Client: The target is the sulfurtransferase complex subunit TusB, from Pseudomonadota: MTLHILNTSPSDRTTFLSCRQALSDEDTLLLIEDGTYWALPLHRRELSHLSARVVVLAPDCQARGIGTDSLNEVDDAGFVALTVQHTRIVSWF

The starting nanobody is: QVQLVESGGGSVQAGGSLRLSCAASGNTFSIKVMGWFRQAPGKEREGVAALYVSLLFPYYADSVKGRFTVSLDNAKNTVYLQMNSLKPEDTALYYCAAYVRSGRLTWDEPGDYDYWGQGTQVTVSA

Predicted starting complex, target first:
């Protein structure tokens, strides 16, 4: 199980596509910083096609005014828990 | 375009503490992750700790969790490794490394990092 952390916005599609290609069914995708813009409604269809569980960092969504009603969200403690629960961590910048 | 200089190494008895410093200079605003690695004689370089700079979020090897703490002084562009409860098996040459690129990073893979310091020796006697 790999935790994938993506911090780049939808304007950087190349990084997103590289990350998507590396995802597996057992993996988790965590959206942080500008990566939380993928959670906007206009991008939700692209997220729904992913085989991995998608999670957003709540403070980063709050800072950007992004609603999380239909997404799994974590606070800072939940972020730490994800890093413990996964055997491997990969960051996408 | 990034230079890294480690300091703070030395000799200490088991159970003791040391604090390593890694001073960064040059294009430091490009640094996304600072990593600490170590290499004991006859062993491969291994990841010890790393800091995701924008969130100040740390990663640690299982062998050092609870004993080592990584932190950043942004004003000085310096990353610290506080090493407590030191053991003889912690004896190694300690390196800091910086990741500045766009793309994929596995925090404990030395080959993913762009810039390296010269290393500082830590020796822990029984």

Consultant: All structures and outcomes here are computed predictions, and real binding may differ.

Client: Numbering each chain sequentially, the first mutation is Y52Q in the binder's CDR2. Tyr52 hydrogen-bonds to target Asn7 and rests against Ile32 and Phe93. What happens?

Consultant: It outperforms the start in silico and becomes the baseline. Gln52 keeps only the Phe93 contact, while binder Leu55 now reaches target Ile32. Removing the ring may let the loop settle more comfortably.

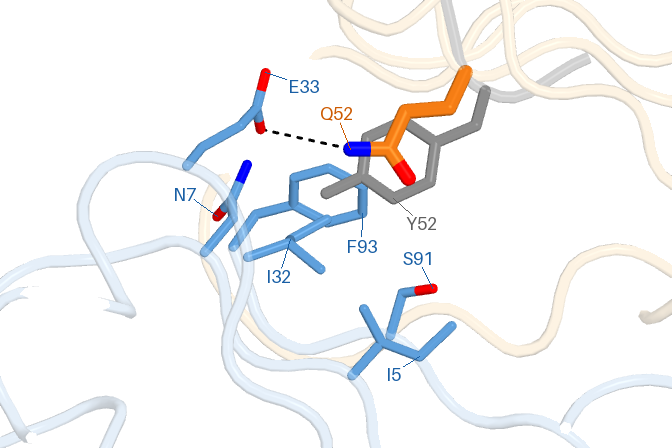
Y52Q near target Asn7, Ile32 and Phe93, with the old side chain gray, the new one orange and target residues blue. Dashes in these pictures mark polar contacts in a single prediction; a bond that most other predictions lack is treated as absent in the text.

Client: Next come S54A and Y99H. Binder Ser54 hydrogen-bonds to target Glu33, and Tyr99, in CDR3, lies against target Phe93.

Consultant: The pair is far less likely to bind, by the model, and yields no reliable pose. Alanine lacks the hydroxyl, and histidine offers a smaller, more polar ring; either could be responsible.

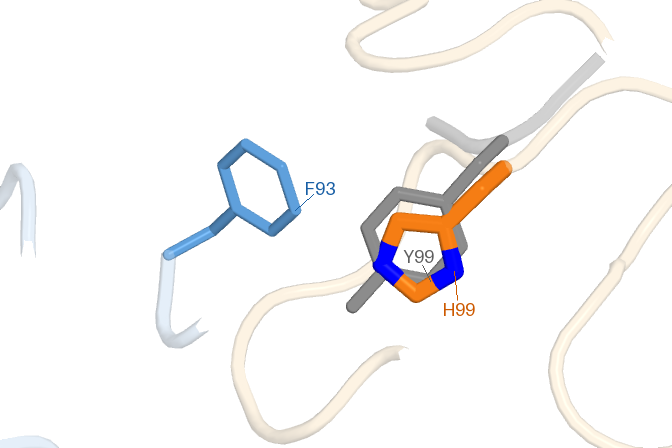
Y99H beside target Phe93.

Client: What about L105A? This CDR3 leucine touches target Phe93 and makes a backbone hydrogen bond with Ser91.

Consultant: It underperforms badly in silico, with no dependable placement. Alanine can make the same backbone bond, so leucine's hydrophobic bulk probably holds this segment against the target.

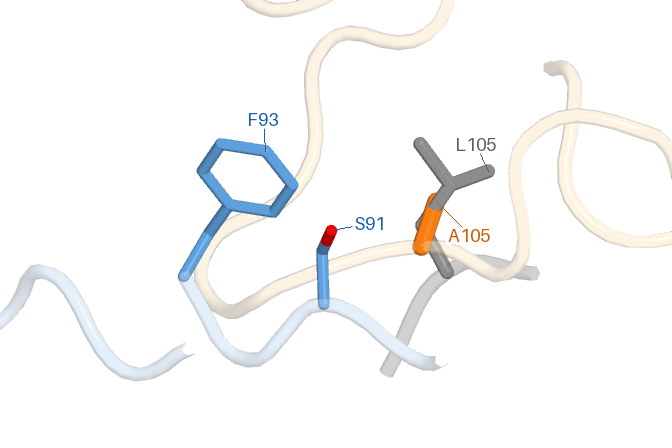
L105A overlaid on the baseline pose, with target Ser91 and Phe93.

Client: Now Q52R with F57W, both in CDR2. Gln52 touches target Phe93, and Phe57 sits on target Phe79, Val80 and Thr83.

Consultant: By the model, this variant is much less likely to bind, and its position is uncertain. Both side chains grow, so crowding is possible, as is a poorly accommodated arginine charge.

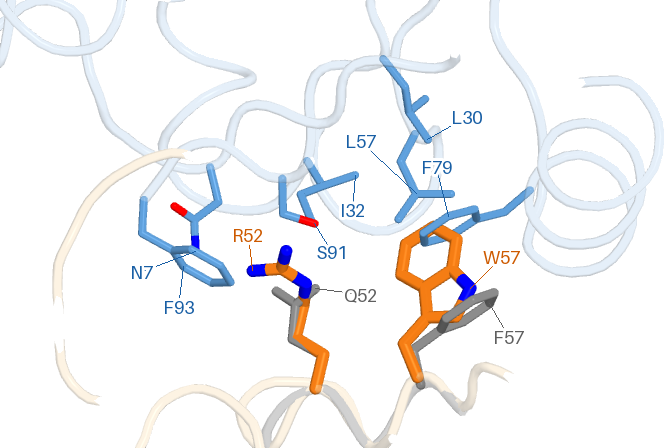
Q52R and F57W overlaid on the baseline pose, near target Ile32, Phe79 and Phe93.

Client: And Y59R with T106G? Tyr59 in CDR2 leans on target Ile89, while Thr106 in CDR3 only grazes Ile89 and Val90.

Consultant: They underperform by a wide margin in silico, and no convincing complex emerges. Arginine may suit the hydrophobic surface poorly, or glycine may loosen CDR3.

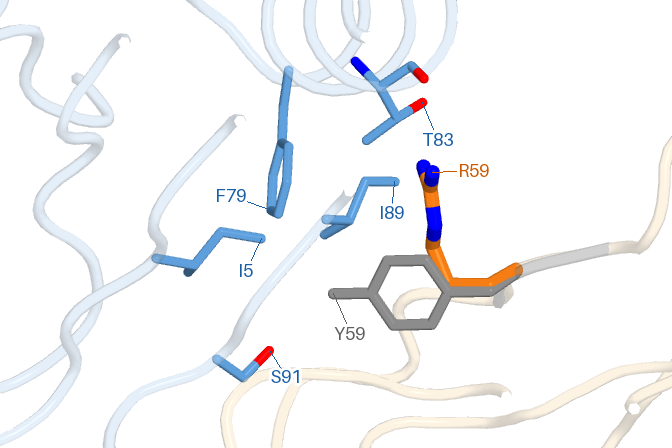
Y59R overlaid on the baseline pose, near target Ile5, Phe79 and Ile89.

Client: The next round reverses a charge with R104E. Binder Arg104 lies along target Val90 and Trp92.

Consultant: Binding becomes far less likely, by the model, with no trustworthy pose. Arginine's long chain and flat tip can lie against a tryptophan ring, which the shorter, negative glutamate probably does poorly.

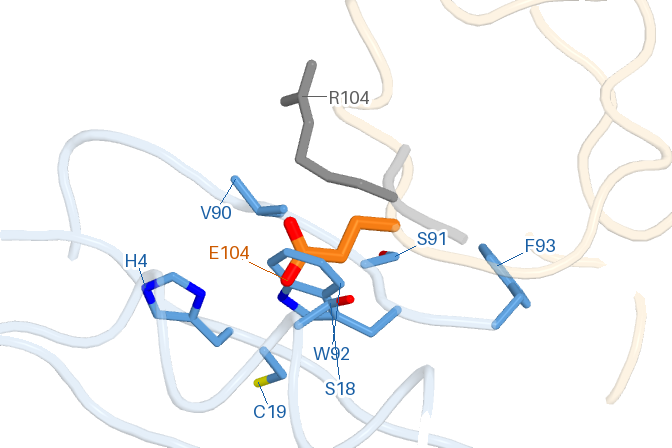
R104E overlaid on the baseline pose, near target Val90 and Trp92.

Client: How about L55K and Y99V? Binder Leu55 contacts target Ile32 and Glu33, and Tyr99 contacts Phe93.

Consultant: In silico, the combination underperforms severely and finds no settled position. Valine removes an aromatic partner for Phe93 and lysine adds a charge, but this round cannot separate their effects.

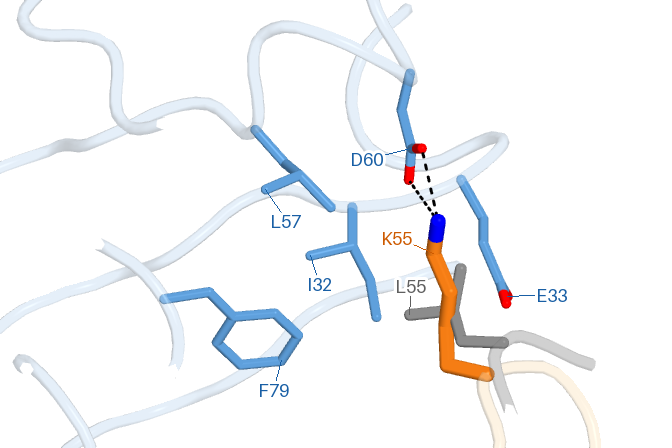
L55K near target Ile32, Glu33 and Asp60.

Client: L55K comes up again, with S102G. Leu55 still touches target Ile32 and Glu33, and Ser102 in CDR3 just brushes Phe93.

Consultant: This design is far more likely to bind, by the model, and is the new baseline. Lys55 stays against Glu33 and forms a salt bridge with target Asp60, while Gly102 still only brushes Phe93. Binder Phe57 trades target Val80 and Thr83 for Ile32 and Leu57, and binder Tyr59 gains target Ile5.

Lysine plausibly suits this acidic patch, though glycine may also help CDR3 bend. In hindsight, Y99V looks like the problem in the previous round.

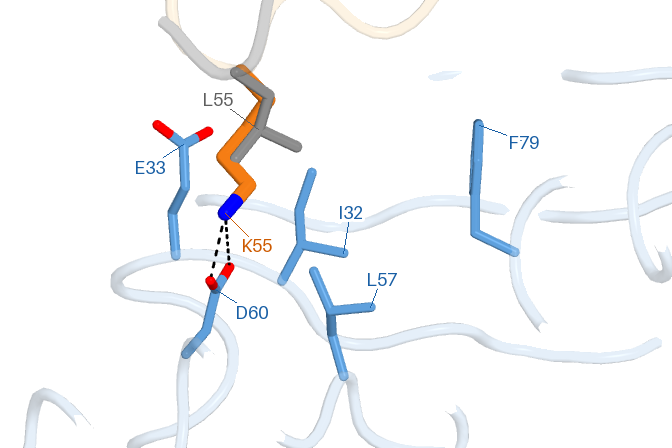
L55K with target Glu33, Leu57 and Asp60.

Client: What do P58I and R104G do? Pro58 in CDR2 has no lasting target contact. Arg104 lies on target Val90 and Trp92, close to the similarly charged Arg88.

Consultant: They underperform heavily in silico, leaving the pose unresolved. Glycine gives up the side-chain packing, and losing proline could also reshape CDR2.

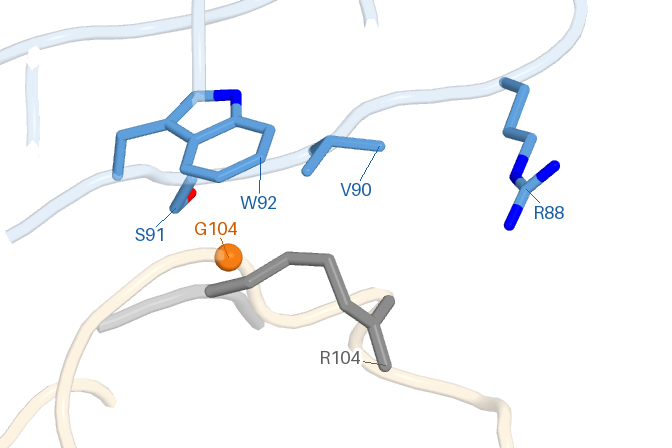
R104G near target Arg88, Val90 and Trp92.

Client: Then R104V alone, replacing that same arginine on target Val90 and Trp92?

Consultant: It is much less likely to bind, by the model. Val104 touches Trp92 but misses Val90, and a hydrogen bond that binder Gln52 makes to target Glu33 in this baseline disappears. Arginine's reach seems to matter more than any repulsion from Arg88.

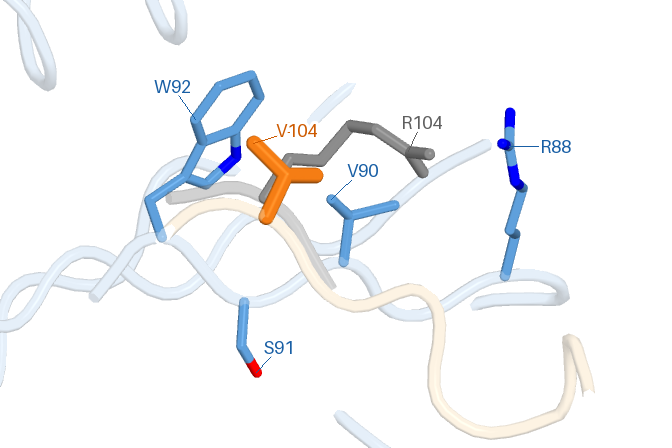
R104V with target Arg88, Val90 and Trp92.

Client: Next are F57W and Y99F. Binder Phe57 now nestles against target Ile32, Leu57 and Phe79, and Tyr99 meets Phe93.

Consultant: Together they outperform the baseline in silico and are carried forward. Both new rings keep the same partners, although binder Gln52 loses its bond to Glu33 and Tyr59 loses Ile5. Tryptophan may fill the hydrophobic patch better, or phenylalanine may benefit from lacking a hydroxyl. Since tryptophan fits here, Q52R becomes the likelier cause of the earlier setback, though the baseline has changed.

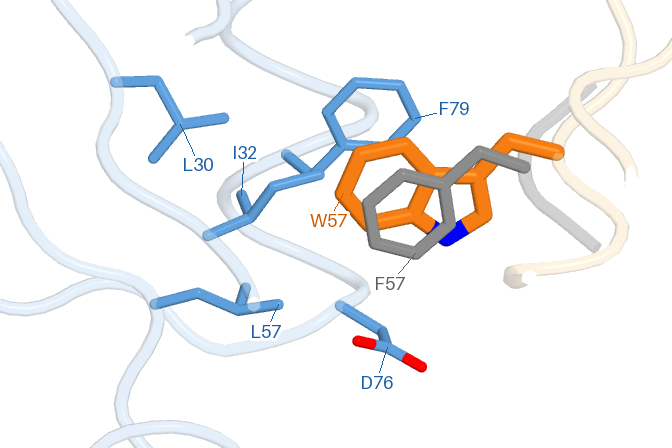
F57W against target Ile32, Leu57 and Phe79.

Client: What about G103F in CDR3? Gly103 makes a backbone hydrogen bond with target Phe93.

Consultant: The model rates it less likely to bind. Phe103 keeps that bond and reaches target Ser18 and Trp92. Binder Trp57 gains target Leu30, and Thr106 presses on Arg88 and Val90. However, binder Val33, Gln52 and Leu105 all lose Phe93, suggesting that the added bulk disturbs more valuable packing.

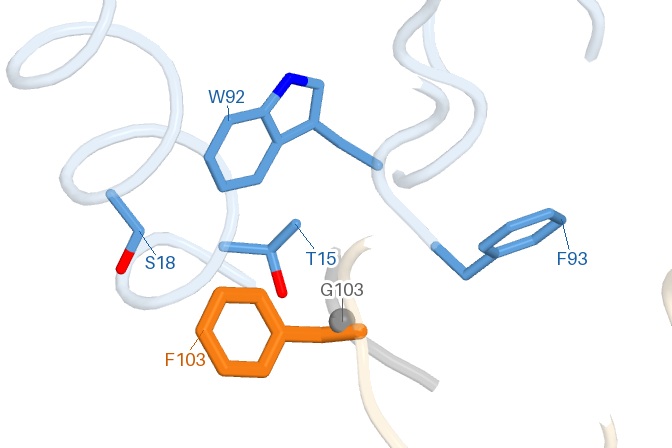
G103F near target Ser18, Trp92 and Phe93.

Client: And G103L with T106Y? Gly103 has that bond to target Phe93, while Thr106 skims Arg88, Ile89 and Val90.

Consultant: This pair greatly underperforms in silico, with no credible pose. Either larger side chain might keep CDR3 from lying close to the target's strand.

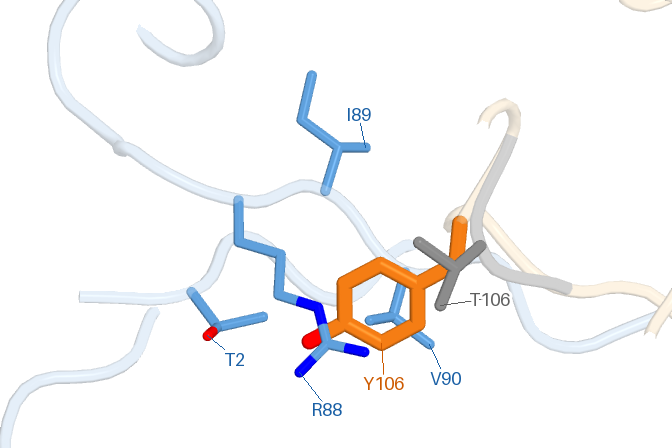
T106Y overlaid on the baseline pose, with target Arg88, Ile89 and Val90.

Client: In CDR1, Lys32 rests on target Phe93. How does K32S fare?

Consultant: By the model, it is far less likely to bind. Ser32 still touches Phe93, so the contacts do not explain the drop.

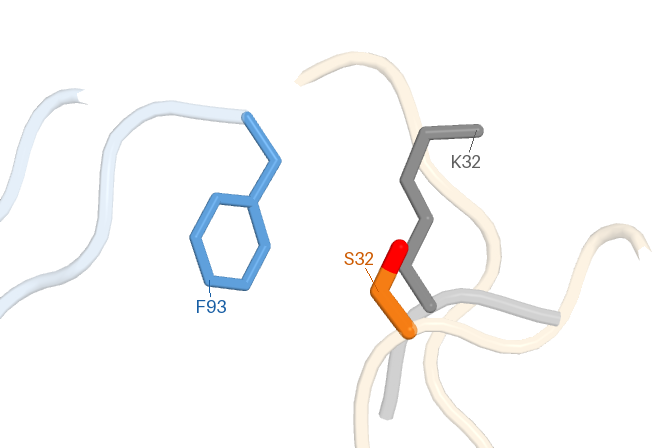
K32S beside target Phe93.

Client: Now V33Q and S54H. Val33 in CDR1 contacts target Phe93, and Ser54 hydrogen-bonds to target Glu33.

Consultant: The variant performs about the same in silico, so the baseline stays. Gln33 only grazes Ser91 and Phe93, His54 hardly meets Glu33, and binder Trp57 gains target Leu30. The serine's hydrogen bond appears dispensable, at least in this combination.

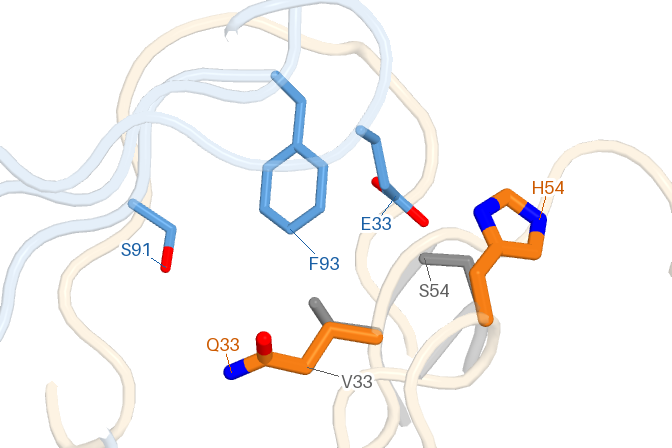
V33Q and S54H near target Glu33, Ser91 and Phe93.

Client: What happens with Y59T? Binder Tyr59 currently covers target Phe79 and Ile89.

Consultant: It underperforms in silico. Thr59 keeps just a faint contact with Ile89 and is probably too short to span both hydrophobic residues.

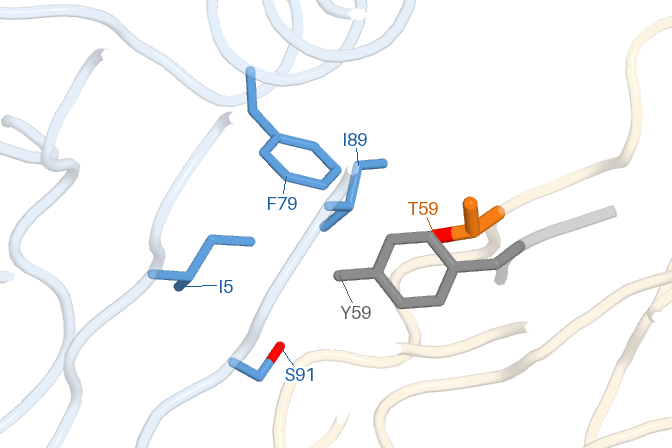
Y59T near target Phe79 and Ile89.

Client: And G103L with L105S? Their backbones hydrogen-bond to target Phe93 and Ser91 respectively, and Leu105 also leans on Phe93.

Consultant: Binding is much less likely, by the model, and no clear pose appears. Added bulk at 103 and lost bulk at 105 both echo earlier unfavorable mutations, so either may contribute.

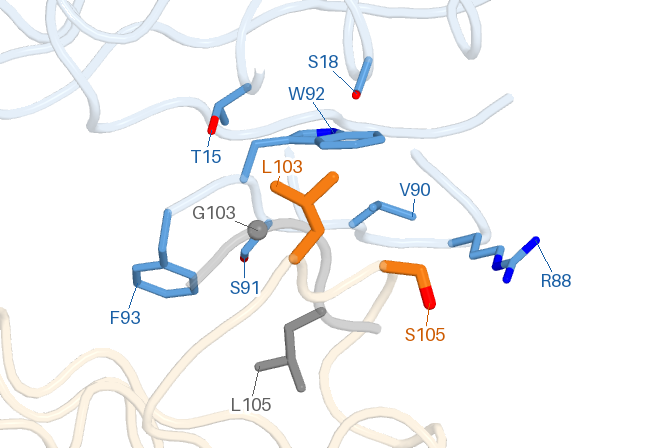
L105S and G103L overlaid on the baseline pose, near target Ser91, Trp92 and Phe93.

Client: Which design comes out best overall?

Consultant: The one from round eleven, carrying Y52Q, L55K, F57W, Y99F and S102G. It far outperforms the start in silico, with a confidently predicted interface.

Its sequence is: QVQLVESGGGSVQAGGSLRLSCAASGNTFSIKVMGWFRQAPGKEREGVAALQVSKLWPYYADSVKGRFTVSLDNAKNTVYLQMNSLKPEDTALYYCAAFVRGGRLTWDEPGDYDYWGQGTQVTVSA

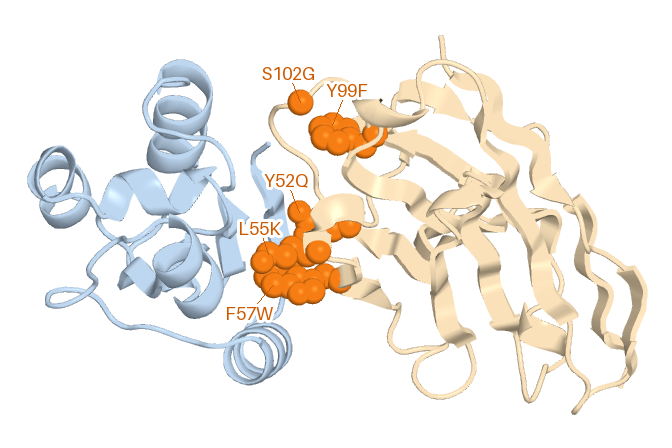
The final complex, with the target pale blue, the binder pale orange and side chains that differ from the start as orange spheres.

Client: So what does this target want from a binder?

Consultant: The predictions favor enclosing target Phe93 with binder Lys32, Val33, Gln52, Phe99 and Leu105. Glutamine is preferred to tyrosine at 52, and a phenylalanine or tyrosine ring appears best at 99. In CDR3, they favor backbone bonds from Gly103 and Leu105 to target Phe93 and Ser91, with a long arginine at 104 across Val90 and Trp92.

In CDR2, they favor large aromatics at 57 and 59 over target Ile32, Leu57, Phe79 and Ile89. Lysine at 55 appears to suit target Glu33 and Asp60, although its gain comes together with Gly102. Binder positions 33 and 54 seem more tolerant.

The predictions argue against shortening binder residues 32, 59, 104 or 105, making 104 acidic, or adding bulk at 103, especially where new contacts cost the packing around target Phe93.